An isoleucine on a helix of bacterial 50S ribosomal protein L17 sits at the centre of this site, with side chains from the starting nanobody's CDR2 and CDR3 loops gathered around it. All structures and outcomes here are computed predictions, and none comes from an assay.

Target sequence: MRHRKKGRRLGRFSSEKNALMRNLLTSLFKYESVITTEAKAKELIPVAEKVISIARKQDINAIRRVSGIIYEKEVASKIFSSTDLFRKESGHFHVYKLGVRQGDGAPLVKIALIK

Starting nanobody: QVQLQESGGGLVQPGGSLRLSCAASGFTILDAVMGWFRQAPGKEREFVAASDFSYGVTNYADSVKGRFTISTDNAKNTVYLQMNSLNSGDTAVYYCAALTSDGGRILRPEEYDYWGQGTQVTVSS

A model of the two together, with the target as the first chain:
């Protein structure tokens, strides 16, 4: 039970929030950067690091799990083929502050993949 | 019972192209990760490319990325390796392999369950 609860926590966003997170993840790996709010970036980065950690195993189970998270097959393939992602254990992203969004004043950031 | 048969190797000039085929029998290639490995004289067998065609996920070694493409013809139960822009470093015996264990690591040749006998690719010098 304990292991299932921990693993299930990683995938337990609401269906709307899950779709947003997966779109941001897919874009982040596809373009190696994404612009979003600081609040979303704080949620996104640990999940993106987990995707890299899963892919590092380079096994059939890793393929299945990453394919369930990343929408585009070409992006998932890119992740598995990017050997420089697997040289370090973590710290693959840098956050650049971009000011505030007009309208609601939400802080904006750019997340960039650091190889 | 399970058999993998490579073909399409040969002699090619630098900058040339070659297409390797791997015909599989005794299992459906969609049920496995299909891989290509190569072994140059005096060297260990090294990873070239692999694909889980059911999930559409492909992995290429850095040395071949952008030049080689793995693909399939599911109706023929056959995997292909299209090799472009060949250079002398690509000279090797090329092997097709199948990995069927869920915990098997796709980059590790010792974890693949089935192997073909290999086809020679020689890039002339």
């Amino acid at each position: 039970m304990r292991h299932r609860k921990k693993g299930r926590r990683l995938g337990r966003f609401s269906s709307e929030k899950n779709a947003l997170m997966r779109n941001l993840l897919t874009s982040l790996f596809k373009y190696e950067s994404v612009i979003t709010t600081e609040a979303k970036a704080k949620e996104l980065i640990p999940v993106a690091e987990k995707v890299i950690s899963i892919a590092r195993k380079q096994d059939i189970n890793a393929i299945r799990r990453v394919s369930g998270i990343i929408y585009e097959k070409e992006v998932a393939s890119k992740i598995f083929s990017s050997t420089d992602l697997f040289r370090k254990e973590s710290g693959h992203f840098h956050v650049y502050k971009l000011g505030v969004r007009q309208g609601d004043g939400a802080p904006l950031v750019k997340i960039a993949l650091i190889k | 019972q399970v058999q993998l048969q490579e073909s399409g190797g040969g002699l090619v000039q630098p900058g040339g192209s070659l297409r390797l085929s791997c015909a599989a029998s005794g299992f459906t290639i969609l049920d496995a990760v299909m891989g290509w490995f190569r072994q140059a004289p005096g060297k260990e067998r090294e990873f070239v490319a692999a694909s889980d065609f059911s999930y559409g996920v492909t992995n290429y070694a850095d040395s071949v990325k952008g030049r080689f493409t793995i693909s399939t013809d599911n109706a023929k139960n056959t995997v292909y390796l299209q090799m472009n822009s060949l250079n002398s470093g690509d000279t090797a015996v090329y092997y097709c392999a199948a990995l069927t264990s869920d915990g098997g690591r796709i980059l590790r040749p010792e974890e693949y369950d089935y192997w073909g006998q290999g086809t020679q690719v020689t890039v002339s010098s």

Residues are numbered sequentially along each chain, not by an antibody scheme. Each variant is made from, and compared with, the best design so far, called the incumbent.

## Variant 1: position 55

Swapping the binder's Tyr55 to Arg in CDR2 scores above the starting design and gives a new incumbent. The tyrosine lies against target Ile63, Arg64 and Ser67, while the arginine keeps only Ile63 and Arg64. Its long hydrocarbon stem can stand in for a ring, but these contacts do not explain the gain.

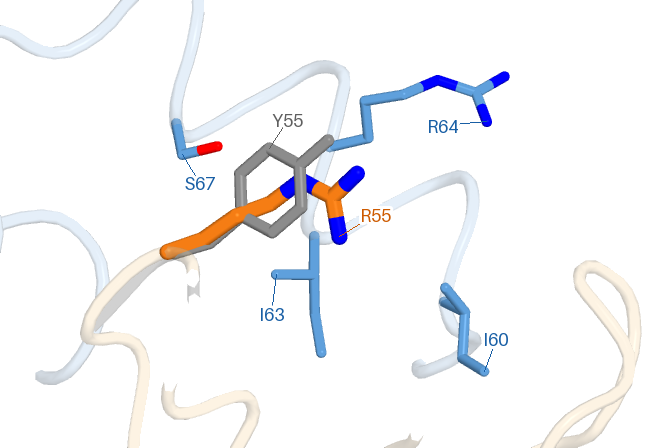
Tyr55 to Arg, with the old side chain in gray, the new one in orange, and target Ile60, Ile63, Arg64 and Ser67 in blue. The close-ups each come from a single predicted structure, whose polar contacts are dashed; a bond that most other predictions lack is treated as absent in the text.

## Variant 2: position 102

Changing Asp102 to Lys in the binder's CDR3 leaves computed binding about level, so the incumbent stays. A salt bridge to target Arg64 gives way to packing that brings like charges together. The backbone hydrogen bond to target Asn61 survives, though the one to Ile60 goes. Tolerance of a reversed charge suggests that the salt bridge contributes little.

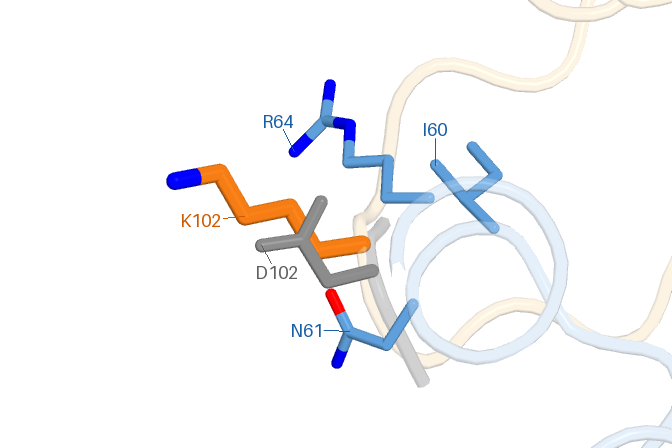
Asp102 to Lys beside target Ile60, Asn61 and Arg64.

## Variant 3: position 107

The CDR3 swap Leu107 to Phe scores about the same as the incumbent and is not kept. Either side chain rests on target Gln58, so the ring finds no new partner. Elsewhere, binder Asn59 trades hydrogen bonds with target Gln58 and the Phe80 backbone for one with the Ser77 backbone, and binder Lys65 loses its bond to the target's Ser81 backbone.

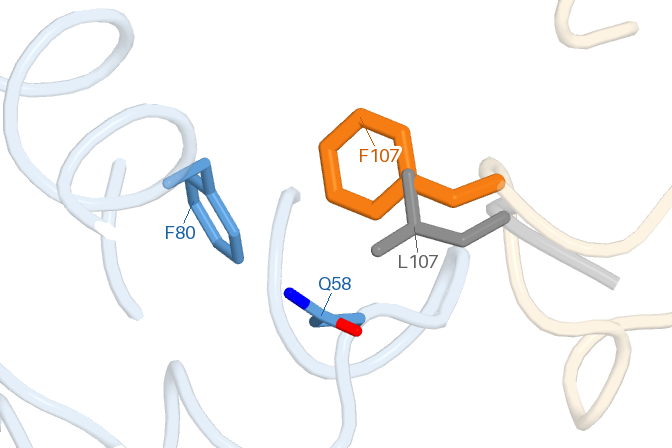
Leu107 to Phe with target Gln58 and Phe80.

## Variant 4: positions 52, 102 and 105

This variant combines Asp52 to Phe in CDR2 with Asp102 to Lys and Arg105 to His in CDR3, and it comes out ahead in the prediction. All three swaps carry forward.

Where Asp52 touches only target Ile63, the phenylalanine spans Ile60, Ile63 and Arg64, a plausible match for this largely nonpolar patch. His105 settles against target Gln58, which the arginine only grazed. Lys102 gives up the salt bridge to target Arg64 but retains the backbone bonds to Ile60 and Asn61. Binder Arg55 also gains hydrogen bonds to target Ser67 and the Arg64 backbone, while binder Leu99 leaves target Ile60. Since Lys102 alone made little difference, the other swaps are likelier sources of the gain, but neither is isolated.

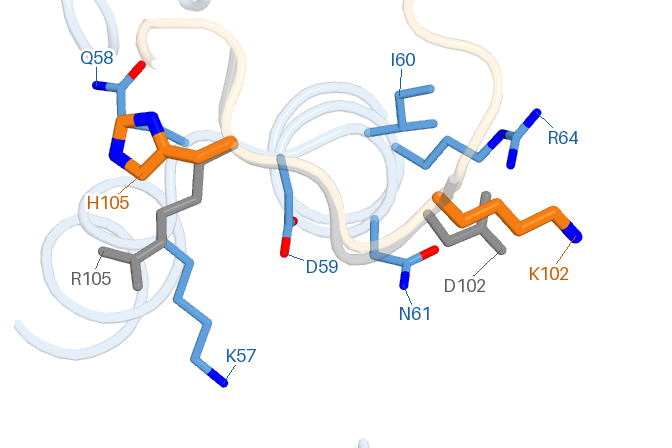
Asp102 to Lys and Arg105 to His along target Lys57 to Asn61 and Arg64.

## Variant 5: position 55

With Arg55 to Gly in CDR2, computed binding goes down, and arginine stays. Glycine has no side chain to lay across target Ile63 and Arg64 or to hydrogen bond with the helix. Binder Ile106 also loses contact with target Ile63. Poorer coverage of that central isoleucine is a likely cost, and glycine may loosen the loop too.

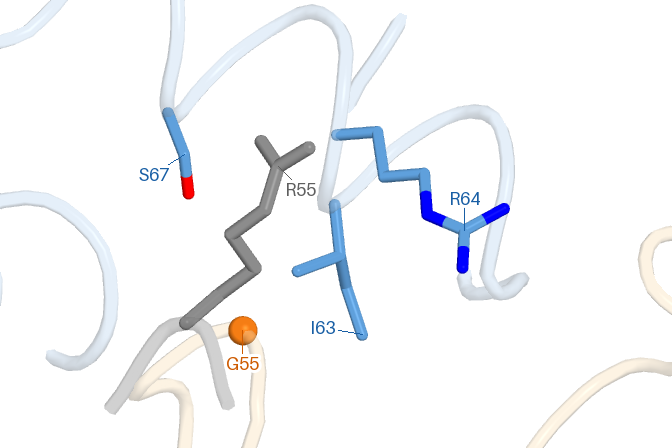
Arg55 to Gly facing target Ile63, Arg64 and Ser67.

## Variant 6: position 107

Leu107 to Phe, now in the CDR3 of the current incumbent, scores below it and is dropped. The ring meets target Gln58, which the leucine hardly reaches here. However, binder Arg55 loses its hydrogen bonds, and binder Asn59 shifts its bond from the target's Phe80 backbone to that of Ser77. No single change clearly explains the decline, but a swap tolerated in one background can evidently cost something in another.

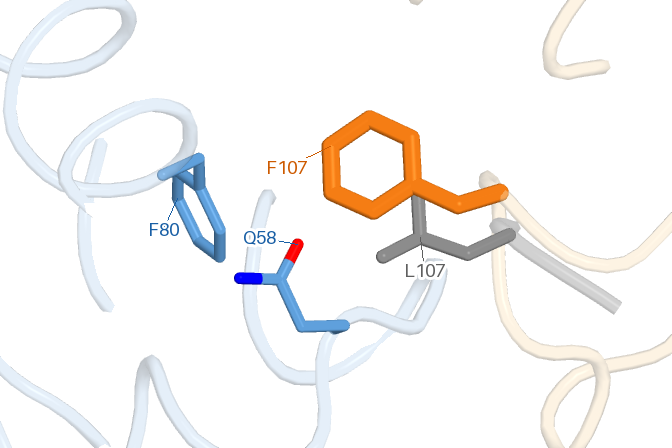
Leu107 to Phe near target Gln58 and Phe80.

## Variant 7: position 59

Swapping Asn59 to Val in CDR2 makes the nanobody more likely to bind, by the model, and this variant becomes the incumbent. Asparagine hydrogen bonds to target Gln58 and the Phe80 backbone and touches Ser81. Valine gives these up and sits against Phe80. A nonpolar contact with that aromatic residue seems to be worth more than polar bonds that must compete with water.

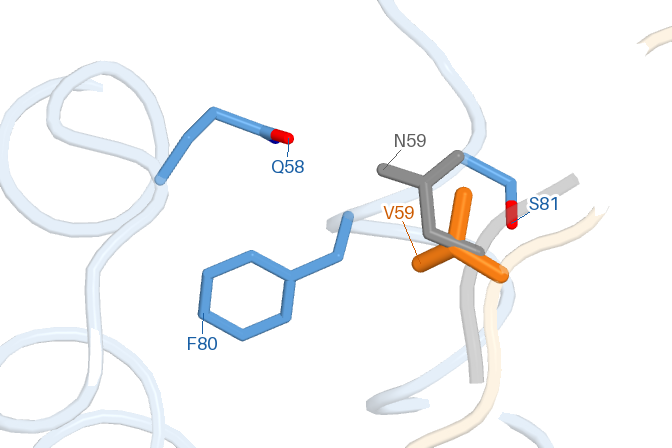
Asn59 to Val among target Gln58, Phe80 and Ser81.

## Variant 8: position 102

Lys102 to Ala in CDR3 roughly ties with the incumbent, which keeps its lysine. Alanine loses side-chain contact with target Ile60 but preserves the backbone hydrogen bonds to Ile60 and Asn61. Together with the earlier charge reversal, this suggests that the position works mainly through its backbone.

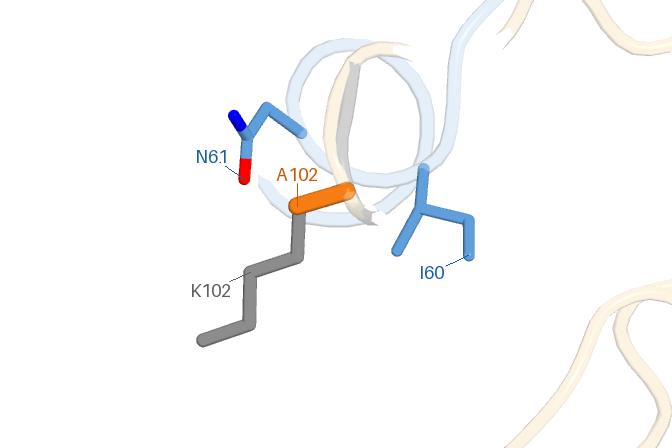
Lys102 to Ala next to target Ile60 and Asn61.

## Variant 9: position 57

The CDR2 swap Val57 to Leu comes out behind in the prediction and is set aside. Leucine keeps valine's contacts with target Ile63 and Phe80 and adds Ala76 and Ser77. Yet binder Gly56 loses its backbone bond to target Ser77, and binder Arg55 loses its hydrogen bonds. The larger side chain probably nudges the loop out of place, so touching more of the target need not mean fitting it better.

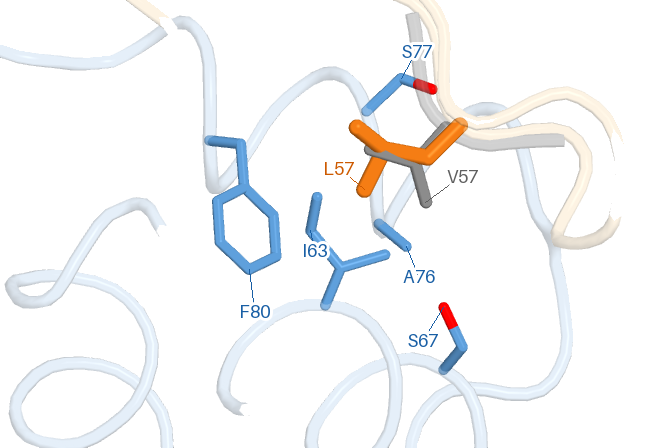
Val57 to Leu amid target Ile63, Ser67, Ala76, Ser77 and Phe80.

## Variant 10: position 55

Computed binding is essentially unchanged by Arg55 to His in CDR2, and the incumbent stands. Histidine still lies on target Ile63 and Arg64, without arginine's hydrogen bonds or its like-charge approach to Arg64. Those bonds may be worth little, or their loss may be offset by reduced repulsion. Either way, losing them is a weak explanation for other variants' declines.

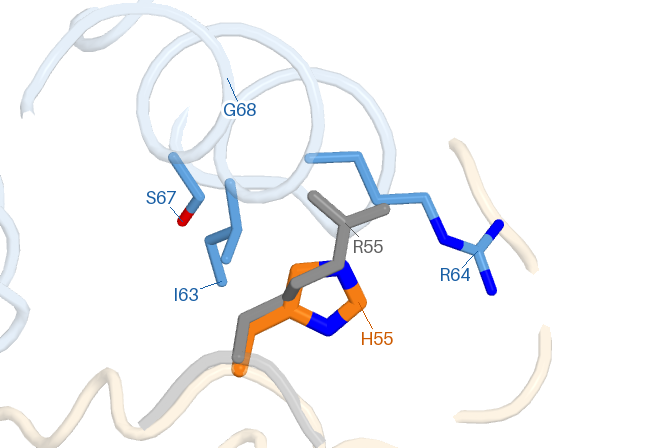
Arg55 to His alongside target Ile63, Arg64, Ser67 and Gly68.

## Variant 11: positions 57, 101 and 107

Val57 to Ile in CDR2, with Ser101 to Thr and Leu107 to Ile in CDR3, scores far below the incumbent, and none is kept. Binder positions 101 and 107 remain at the fringe of target Ile60 and Gln58, respectively. Ile57 reaches beyond target Ile63 and Phe80 to Ser67 and Ala76, while binder Arg55 loses its bond to the target's Arg64 backbone. Crowding at 57 would agree with the leucine result, though the combination prevents assigning blame.

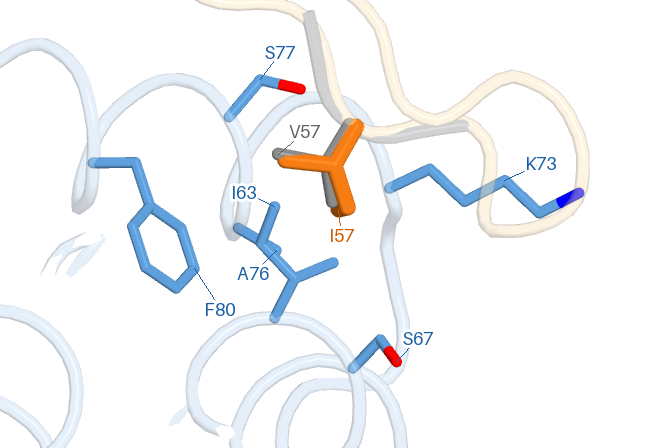
Val57 to Ile with target Ile63, Ser67, Lys73, Ala76, Ser77 and Phe80.

## Variant 12: position 106

After the CDR3 swap Ile106 to Asn, computed binding goes down sharply, so isoleucine remains. Asparagine keeps the backbone pairing with target Gln58 and even adds a hydrogen bond to that residue's backbone. Its packing, however, moves from target Gln58 and Ile63 to Gln58 and Asp59. An extra polar bond apparently cannot replace a well-fitted nonpolar contact with Ile63.

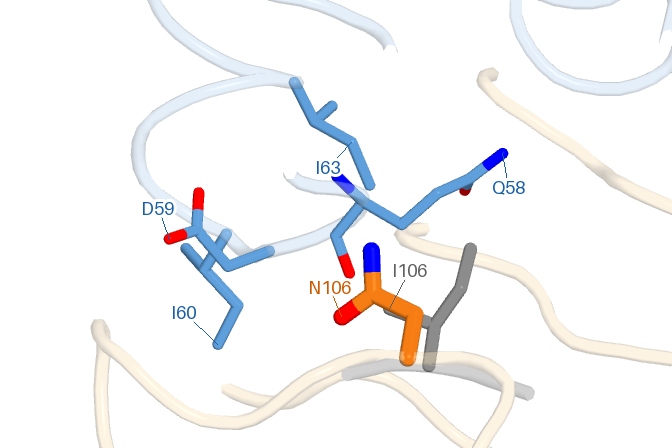
Ile106 to Asn beside target Gln58, Asp59, Ile60 and Ile63.

## Variant 13: positions 58, 106 and 107

Combining Thr58 to Tyr in CDR2 with Ile106 to Leu and Leu107 to Val in CDR3 puts this variant far behind in the prediction. The incumbent is retained. Tyr58 keeps the backbone bond to target Ser77, Leu106 still meets target Gln58 and Ile63, and Val107 stays marginal. Binder Arg55 loses its hydrogen bonds, while binder Lys65 gains one to the target's Ser81 backbone. These contacts do not account for so large a drop. Side-chain shape at 106 may matter, but it is not tested alone here.

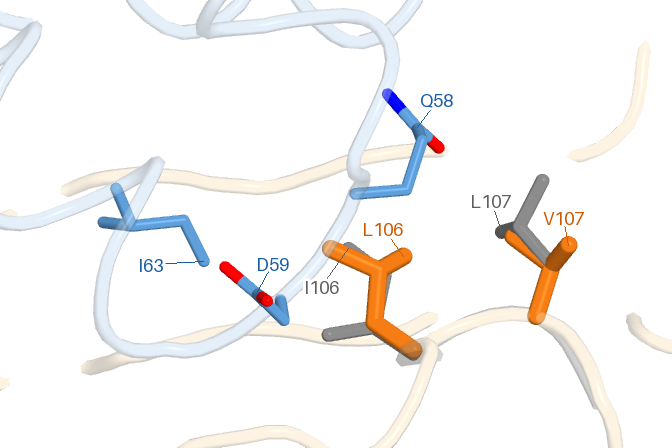
Ile106 to Leu and Leu107 to Val near target Gln58, Asp59 and Ile63.

## Variant 14: position 57

Val57 to Met in CDR2 leaves the nanobody far less likely to bind, by the model, and is discarded. Methionine touches target Ile63 and Phe80 just as valine does, and the loss of binder Arg55's hydrogen bonds hardly explains the size of the fall. Every larger residue tried at 57 accompanies a decline, suggesting a space suited to compact valine.

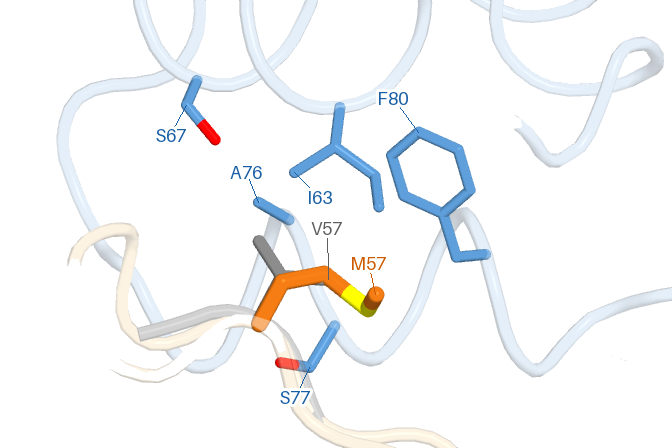
Val57 to Met among target Ile63, Ser67, Ala76, Ser77 and Phe80.

## Variant 15: position 105

The CDR3 swap His105 to Ala scores below the incumbent, so histidine is kept. Alanine only skims target Lys57, Gln58 and Asp59, where histidine rests on Gln58. Binder Leu107 now meets Gln58, but binder Lys102 loses its backbone bond to target Asn61, and binder Arg55 loses its hydrogen bonds. Histidine may both cover Gln58 and help hold CDR3 in position.

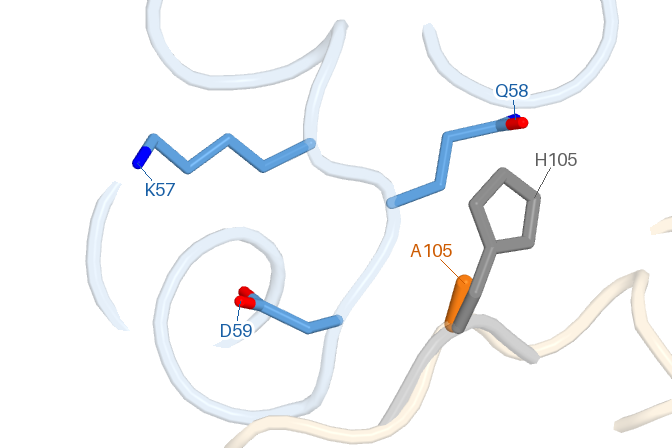
His105 to Ala facing target Lys57, Gln58 and Asp59.

## Variant 16: positions 52, 55 and 107

With Phe52 to Ser and Arg55 to Tyr in CDR2, plus Leu107 to Asn in CDR3, computed binding goes down and the incumbent holds. Serine retains target Ile63 but not Ile60 or Arg64. Tyr55 lies on target Ile63 and Arg64 without hydrogen bonding, and Asn107 remains peripheral. Binder Gly56 and Lys102 lose their backbone bonds to the target, while framework residues Tyr60, Asp62 and Lys65 gain bonds at target Ser81 and Thr83. Losing the ring at 52 plausibly contributes, but its effect cannot be separated from the other swaps.

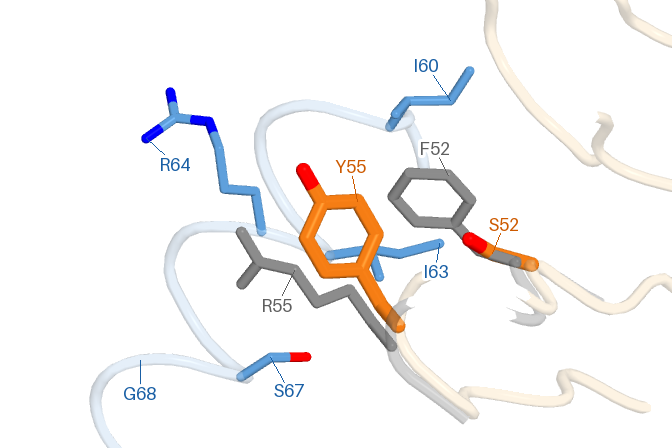
Arg55 to Tyr and Phe52 to Ser against target Ile60, Ile63, Arg64, Ser67 and Gly68.

## The resulting design

The best design is variant 7, carrying Asp52 to Phe, Tyr55 to Arg, Asn59 to Val, Asp102 to Lys and Arg105 to His. It scores far above the start, and its interface is predicted with confidence.

Final sequence: QVQLQESGGGLVQPGGSLRLSCAASGFTILDAVMGWFRQAPGKEREFVAASFFSRGVTVYADSVKGRFTISTDNAKNTVYLQMNSLNSGDTAVYYCAALTSKGGHILRPEEYDYWGQGTQVTVSS

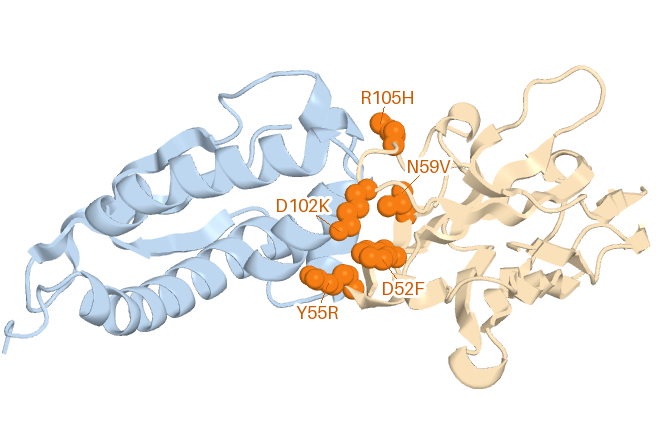
The whole final complex, with the target in pale blue, the binder in pale orange and side chains that differ from the start as orange spheres.

## What this target wants

The predictions favor closely fitted nonpolar cover over target Ile60, Ile63 and Phe80. On the binder, the clearest preferences are isoleucine at 106, compact valine at 57 and valine over asparagine at 59. Phenylalanine at 52 fits the pattern, although its evidence comes only from combined swaps. Position 55 does best with arginine or histidine lying along target Ile63 and Arg64, and position 105 favors histidine against target Gln58.

Backbone hydrogen bonds complete the modelled interface, linking binder 56 and 58 to target Ser77, binder 102 to target Ile60 and Asn61, and binder 106 to target Gln58. The side chain at 102 appears flexible in identity, with no evident reward for a salt bridge to target Arg64.

The predictions argue against enlarging 57, making 106 polar, or stripping the side chain from 55 or 105, and they show no benefit from a ring at 107. Above all, they discourage trading a good nonpolar fit for extra hydrogen bonds.